Researcher: This site on a cyclophilin-like domain-containing protein from Pseudomonadota mixes aromatic rings with charged side chains, so a binder has to cover greasy surface while satisfying the polar groups beside it.

The target: MNDAHQTAYFTANGQTFDIQLENNPTAQAFAELLPLDLTMRDHLNNEKFAALPNALPRQDQTAGYIQTGDIMLYQGGTLVVFYECFTSSYRYTRIGKINNPDQLKQALGRKDVQVKLTIE

The starting nanobody: QVQLVESGGGSAQPGGSLRLSCAVSGSTSGFVRMGWFRQAPGKQRELVARIDVLYGETNYADSVKGRFTISRDNGWNTVYLQSNSLKPEDSAVYYCNVERYDSDTESTEDYWGQGTQVTVSS

This is the structural model for those sequences.
Amino acid sequence: MNDAHQTAYFTANGQTFDIQLENNPTAQAFAELLPLDLTMRDHLNNEKFAALPNALPRQDQTAGYIQTGDIMLYQGGTLVVFYECFTSSYRYTRIGKINNPDQLKQALGRKDVQVKLTIE
Amino acid sequence: QVQLVESGGGSAQPGGSLRLSCAVSGSTSGFVRMGWFRQAPGKQRELVARIDVLYGETNYADSVKGRFTISRDNGWNTVYLQSNSLKPEDSAVYYCNVERYDSDTESTEDYWGQGTQVTVSS
Repeated sequence: MNDAHQTAYFTANGQTFDIQLENNPTAQAFAELLPLDLTMRDHLNNEKFAALPNALPRQDQTAGYIQTGDIMLYQGGTLVVFYECFTSSYRYTRIGKINNPDQLKQALGRKDVQVKLTIE
Repeated sequence: QVQLVESGGGSAQPGGSLRLSCAVSGSTSGFVRMGWFRQAPGKQRELVARIDVLYGETNYADSVKGRFTISRDNGWNTVYLQSNSLKPEDSAVYYCNVERYDSDTESTEDYWGQGTQVTVSS
């Protein structure tokens, strides 16, 4: 059984951020999909989202308080990356979080964004 | 520029069905919600159905619940309204609507199609 947190990487507009993956089956399955190139769409200037190529295992929980850099799975197939802080009643499964998200909003921009997700 | 073009309107008998389509030309970037409104002569435009782009949650007017179904394609280039068990009071011009978020103004803007007529005979 793998107990260690894995690190993945999120690259947008030439800036790379470290992802600390959760220690759960969903994050493990996510890591097995990498590398990915995604076009992420914007939702209400709070989050970016994209379809994953495969549905992932779910253990959904009400989000509660969202923090910048949170990375979550919505309904098995949607990757969601948050770049604002707010309270949400939606249910997600946590995938990970970006460790140092201070420049994340600037790197993501206001429109659709090309994102590379990698693992080392 | 976003343009919305409705189709699928026409005449129906009471109890009949019509499927409305709305084709989007241009970028779907920033879309938050898409939906259908209608306006009968002498009445104000009213919500019929809408769907959230990310979360897929739907909202229907009470007058159409259980009879109408909103859906869309994966790319949000087309949104549909399946209109079943039609009644004469459903007769109206049906408009496609998109709410698009503009992060510069931190607000949503509405985009509208030109409308398609639905007429249900009495």

Modeller: Every structure and change in binding here is a computed prediction, with no measurement behind it. Numbering runs sequentially along each chain, rather than following an antibody scheme.

Researcher: In the binder, S29 in CDR1 hydrogen-bonds to target D112, and S103 in CDR3 rests against target R110. Does S29E+S103G make it a better binder?

Modeller: Yes, it is predicted to, and this candidate becomes the running best. E29 lies against target K111 and D112 and bonds to the D112 backbone, despite the nearby like charge. G103 only grazes target N45 and R110. Either replacement could be responsible.

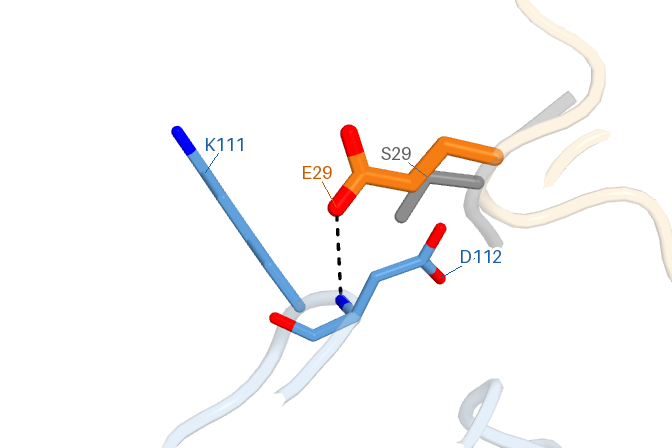
S29E beside target K111 and D112, with the old side chain gray, the new one orange and target residues blue. Throughout, dashed lines are the polar contacts of just the one model drawn; only those that persist from model to model count as bonds in the text.

Researcher: Y55 in CDR2 hydrogen-bonds to target E47 and Y92 and nestles among target Y74, Y90 and Y92. Y101 in CDR3 contacts target L44 and N45. Does Y55S+Y101N enhance binding?

Modeller: No, predicted binding falls sharply, so the running best stands. No reliable pose emerges. Losing two large rings probably removes too much contact surface, though their effects cannot be separated.

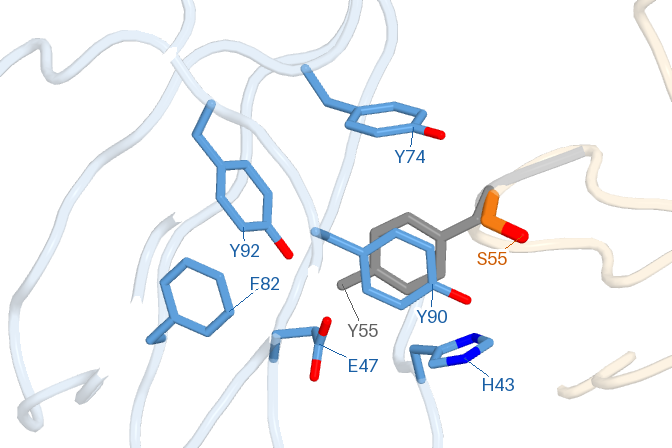
Y55S laid onto the earlier pose, among target E47, Y74, Y90 and Y92.

Researcher: E29 touches target K111 and D112, F31 in CDR1 brushes target R41, and S107 in CDR3 has no steady contact. What does E29S+F31L+S107T do to binding?

Modeller: It strengthens predicted binding, and all three carry forward. S29 regains its bond to target D112, L31 brushes R41, and T107 has no steady partner. Elsewhere, binder V32, G75 and W76 gain contacts with target H43, R41 and F49 respectively, while binder E57 loses its bond to target Y90. Relief of charge repulsion may contribute, but no replacement is isolated.

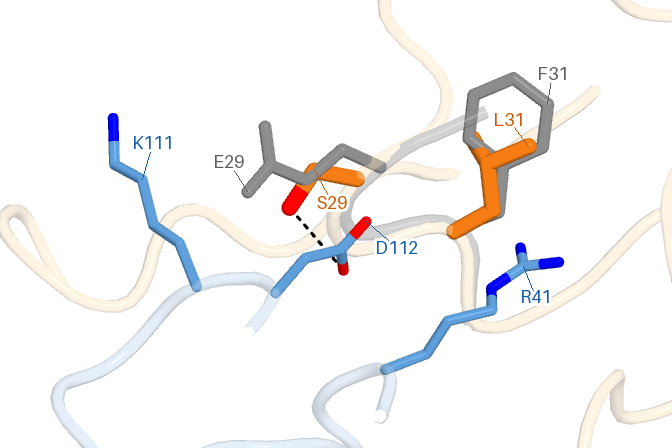
E29S+F31L near target R41, K111 and D112.

Researcher: L31 only skims target R41. After L31I, does binding go down?

Modeller: No, it is predicted to go up, giving a new running best. I31 still only skims R41, so its own contact explains little. However, binder S29 bonds to the target D112 backbone, V53 meets target F49, and E57 regains its bond to target Y90, while Y101 loses one to target N45. The beta-branched side chain may subtly reposition the loops.

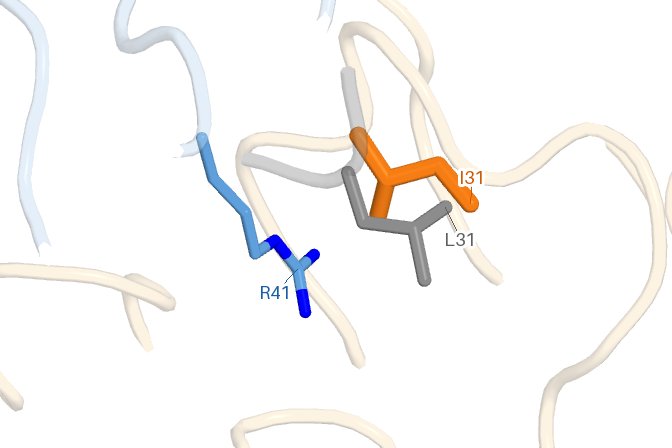
L31I beside target R41.

Researcher: T28 in CDR1 grazes target R41, V53 in CDR2 leans on target F49, and Y55 sits among the target tyrosines and H43. Does T28P+V53P+Y55F make a better binder?

Modeller: No, a far worse one by prediction, with no dependable pose, so the running best stays. Prolines may distort the loops, and phenylalanine lacks the hydroxyl for bonding to target E47 and Y92.

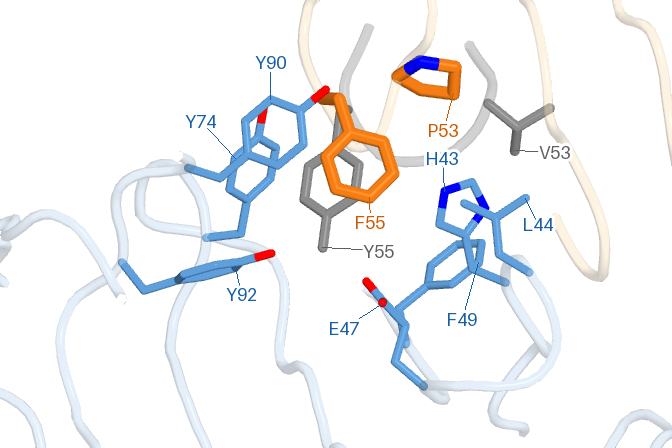
Y55F+V53P with target H43, E47, F49 and Y92.

Researcher: Again T28 is at the edge of target R41, and Y55 is bonded to target E47 and Y92. Does T28I+Y55L enhance binding?

Modeller: No, it greatly reduces modelled binding and is dropped. I28 remains marginal. L55 keeps the backbone bond to target Y74 and contact with Y74 and Y90, but loses H43, E47 and Y92. Binder N77 also loses its bond to target R41. Hydrophobic bulk alone seems a poor substitute for tyrosine, although T28I may share the blame.

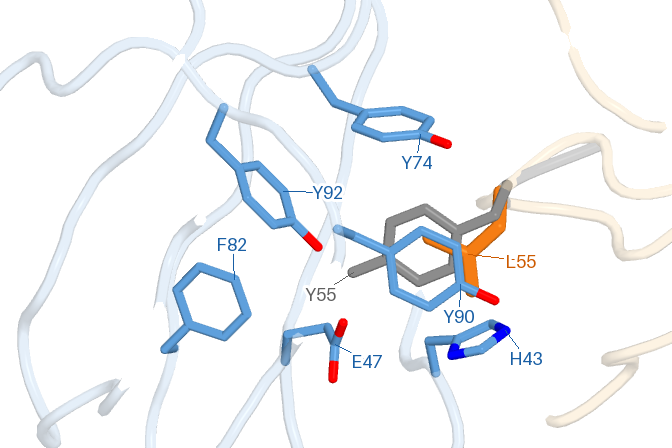
Y55L among target H43, E47, Y74, Y90 and Y92.

Researcher: L54 in CDR2 fits against the target strand residues H43, E47 and F49. What does L54R do to binding?

Modeller: It severely weakens predicted binding, leaves no trustworthy pose, and is not kept. Target E47 might look like a partner for arginine, but this spot appears to need compact, nonpolar packing.

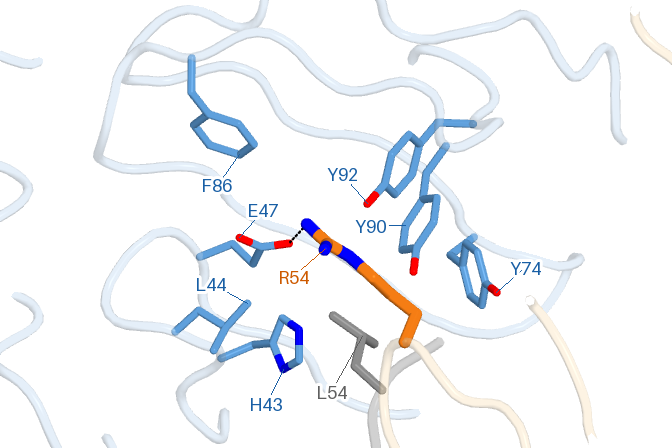
L54R near target H43, L44, E47 and Y74.

Researcher: Y55 bonds to target E47 and Y92, Y101 covers target L44 and N45, and D104 in CDR3 forms a salt bridge with target R110. After Y55N+Y101D+D104E, does binding drop?

Modeller: Yes, steeply in the prediction, and the running best stands. The candidate cannot be placed reliably. Glutamate preserves the charge at 104, so the missing rings are likelier culprits, though its extra length could matter.

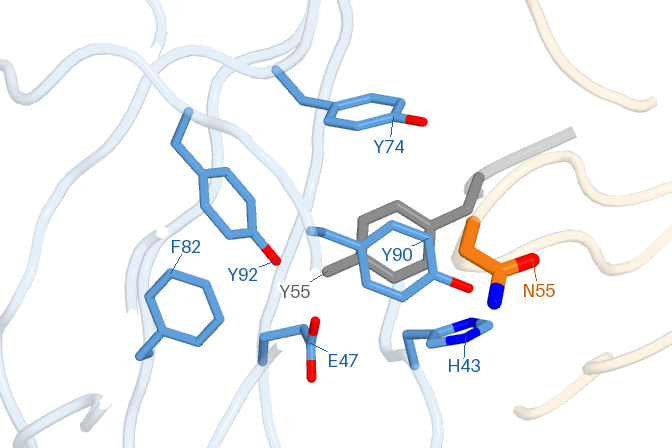
Y55N overlaid on the earlier pose, with target E47, Y74, Y90 and Y92.

Researcher: Back at L54, against target H43, E47 and F49, does L54E make a better binder?

Modeller: No, it is predicted to be much worse and is discarded, with no settled pose. A carboxylate could repel target E47, but since arginine also fails, the shared problem is plausibly burying a charge where leucine fits.

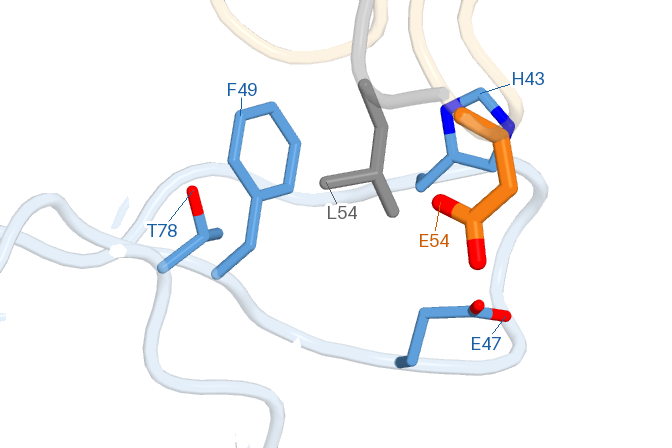
L54E laid onto the earlier pose, beside target H43, E47 and F49.

Researcher: T28 brushes target R41, Y55 bonds to target E47 and Y92, and D104 pairs with target R110. Does T28D+Y55F+D104Q enhance binding?

Modeller: No, computed binding is greatly reduced, and nothing carries forward. No convincing pose appears. Removing both the tyrosine hydroxyl and the charge at 104 may undo polar anchors in separate loops.

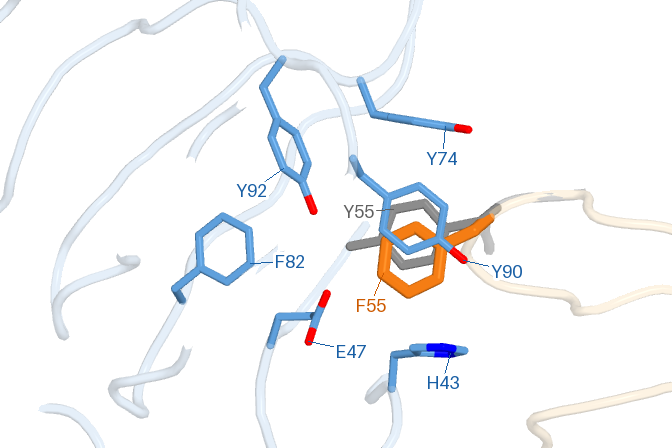
Y55F on the earlier pose, among target E47, Y74, Y90 and Y92.

Researcher: L54 touches target H43, E47 and F49, while E57 in CDR2 lies against target Y90 and hydrogen-bonds to it. What does L54I+E57F do to binding?

Modeller: It weakens predicted binding drastically, so the running best holds. The pose is uncertain. Isoleucine branches closer to the backbone and may fit poorly, while phenylalanine cannot reproduce glutamate's hydrogen bond.

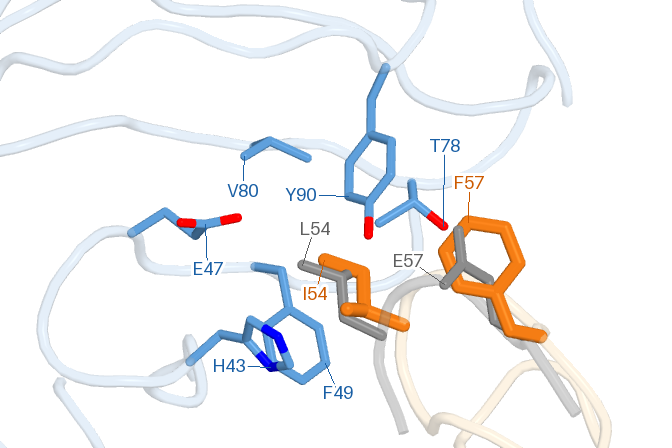
L54I+E57F with target H43, E47, F49 and Y90.

Researcher: D52 in CDR2 just reaches target H43, while L54 meets target F49 and Y55 the target tyrosines. After D52Y+L54T+Y55K, does binding fall?

Modeller: Yes, it is expected to fall a long way, and the candidate is set aside without a reliable pose. Added bulk, a smaller polar residue and a charge in place of a ring probably spoil the fit of CDR2.

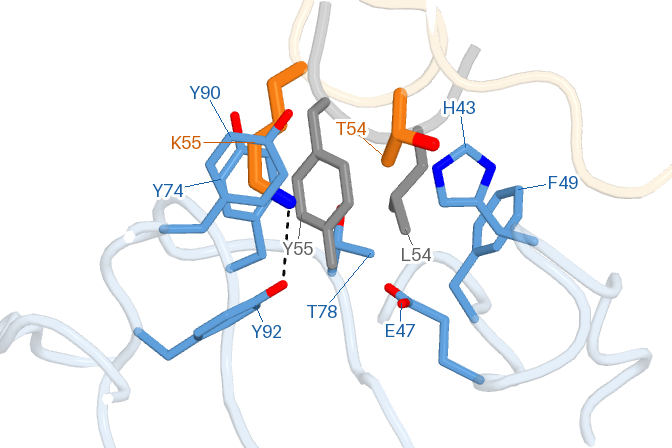
Y55K+L54T near target E47, F49, Y74 and Y92.

Researcher: L54 rests on target H43, E47 and F49, E57 bonds to target Y90, and Y101 covers target L44 and N45. Does L54F+E57Y+Y101H make a better binder?

Modeller: No, a far poorer one in the prediction, so it is not kept. No firm pose emerges. The new CDR2 rings may crowd the site, and histidine offers less surface than tyrosine.

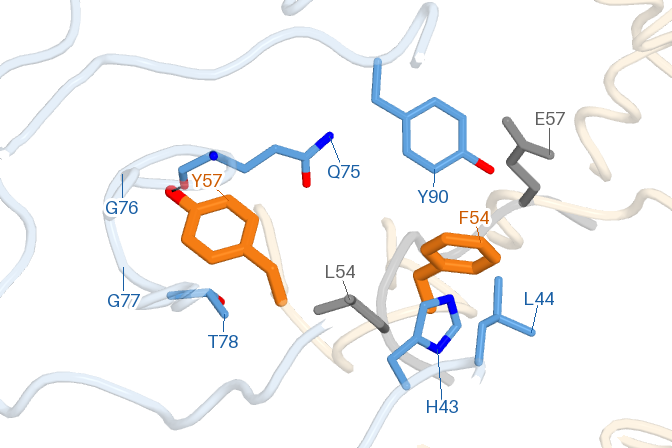
L54F+E57Y near target H43, L44, T78 and Y90.

Researcher: D52 hardly contacts target H43, and D102 in CDR3 hardly contacts target N45. Does D52A+D102V enhance binding?

Modeller: No, it sharply reduces predicted binding, and both aspartates stay. Neither new residue has a steady target contact. Binder Y101 and D104 gain backbone-mediated bonds with target L44 and R110, but V32 loses target H43 and L44, and G75 loses its bond to target R41. One or both aspartates may help shape the loops.

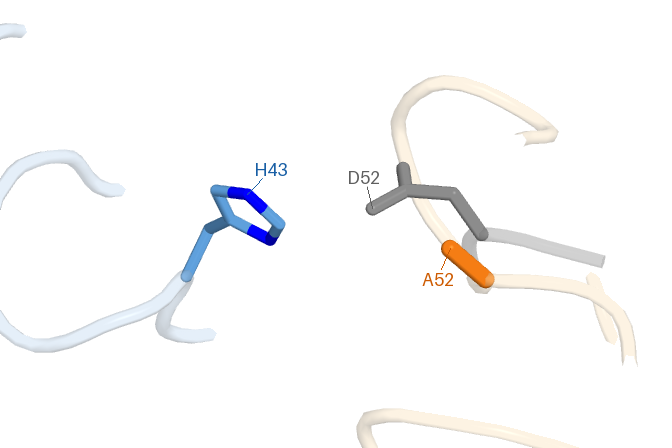
D52A beside target H43.

Researcher: I31 grazes target R41, L54 fits against target H43, E47 and F49, and D104 pairs with target R110. What does I31R+L54I+D104N do to binding?

Modeller: It greatly weakens modelled binding, leaving the running best unchanged. With no dependable pose, the possible causes include repulsion from target R41, altered branching at 54 and a lost salt bridge.

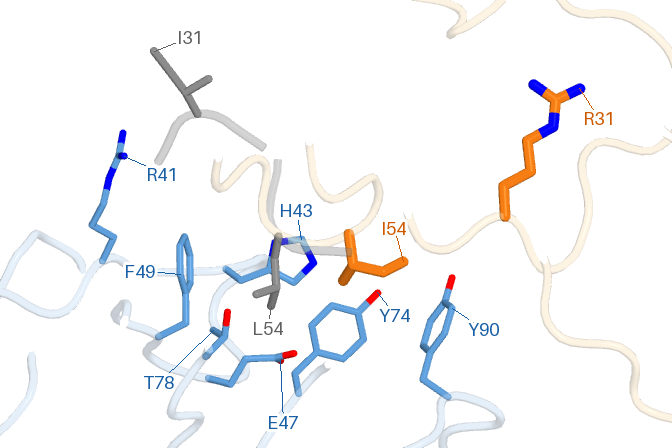
L54I+I31R with target R41, H43, E47 and F49.

Researcher: Y55 bonds to target E47 and Y92, G103 makes a backbone bond to target N45, and D104 pairs with target R110. After Y55F+G103T+D104W, does binding decline?

Modeller: Yes, the predicted decline is large, and the candidate is dropped. Its placement is unresolved. Besides removing a hydroxyl and a charge, these replacements may stiffen and crowd CDR3.

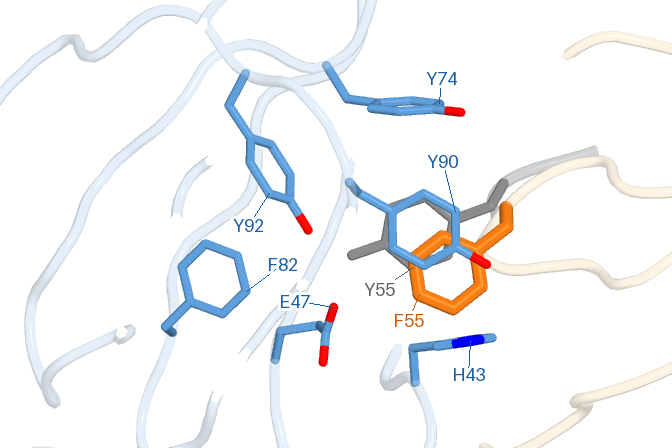
Y55F superimposed on the earlier pose, with target E47, Y74, Y90 and Y92.

Researcher: V53 leans on target F49. Does V53E make a better binder?

Modeller: No, it is predicted to be far worse, so valine stays. E53 forms a salt bridge with target R41, but the F49 contact goes, and binder Y55 loses its packing against target H43. The ion pair apparently cannot repay the lost packing and the cost of stripping water from glutamate.

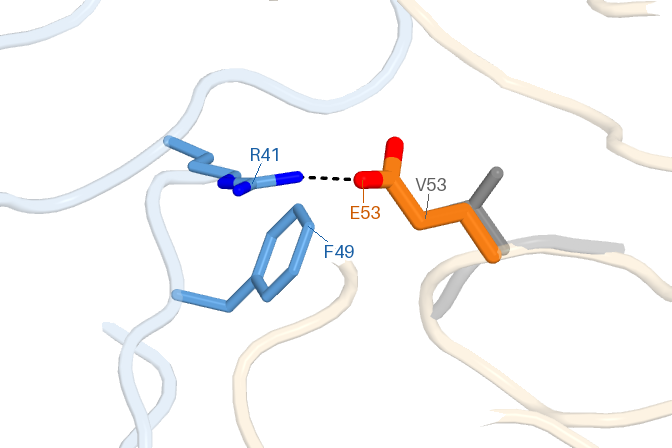
V53E with target R41 and F49.

Researcher: D52 skims target H43, L54 meets target F49, and Y55 bonds to target E47 and Y92. Does D52E+L54F+Y55F enhance binding?

Modeller: No, predicted binding is much reduced, with no credible pose, and the running best stands. Each replacement looks conservative, but extra length, extra bulk and a missing hydroxyl may together exceed what this loop tolerates.

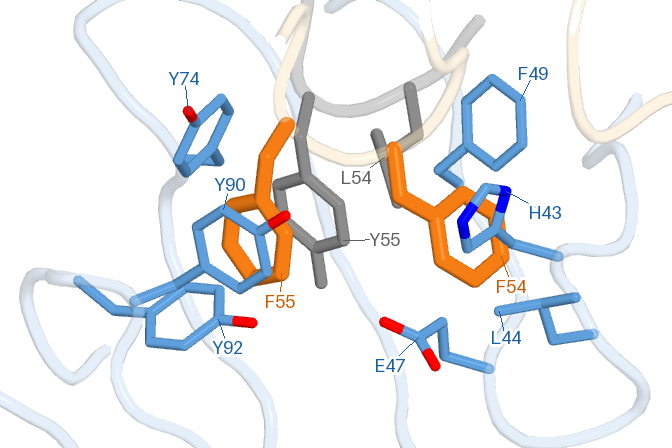
Y55F+L54F laid onto the earlier pose, with target H43, E47, F49 and Y92.

Researcher: Which design is best overall?

Modeller: The one carrying F31I+S103G+S107T relative to the start. It is predicted to bind far better than the starting nanobody, and its interface is modelled with confidence.

Its sequence: QVQLVESGGGSAQPGGSLRLSCAVSGSTSGIVRMGWFRQAPGKQRELVARIDVLYGETNYADSVKGRFTISRDNGWNTVYLQSNSLKPEDSAVYYCNVERYDGDTETTEDYWGQGTQVTVSS

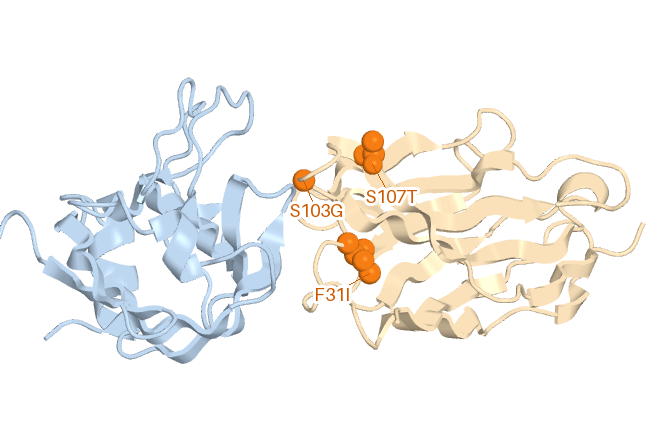
The whole final complex, with the target pale blue, the binder pale orange and side chains that differ from the start as orange spheres.

Researcher: What does this target want from a binder?

Modeller: The predictions favor a closely fitting CDR2. Nonpolar V53 and L54 cover target F49, with L54 also meeting H43 and E47. Y55 supplies a ring for the target tyrosines and a hydroxyl for E47 and Y92, while E57 bonds to target Y90.

Around that core, they favor aromatic Y101 against target L44 and N45, small G103 beside N45, and acidic D104 opposite target R110. In CDR1, S29 bonds to target D112, V32 covers target H43 and L44, and isoleucine outperforms leucine at 31. The framework contributes too: G75, W76 and N77 bond to target R41, and W76 spreads over target F49, A50, A51 and T78.

The clearest things to avoid are either charge at 54 and glutamate at 53, each predicted to be damaging alone. Every candidate that replaces D52, Y55, E57, Y101 or D104 also fares badly, but always alongside other replacements, so the case for keeping each individually is less certain.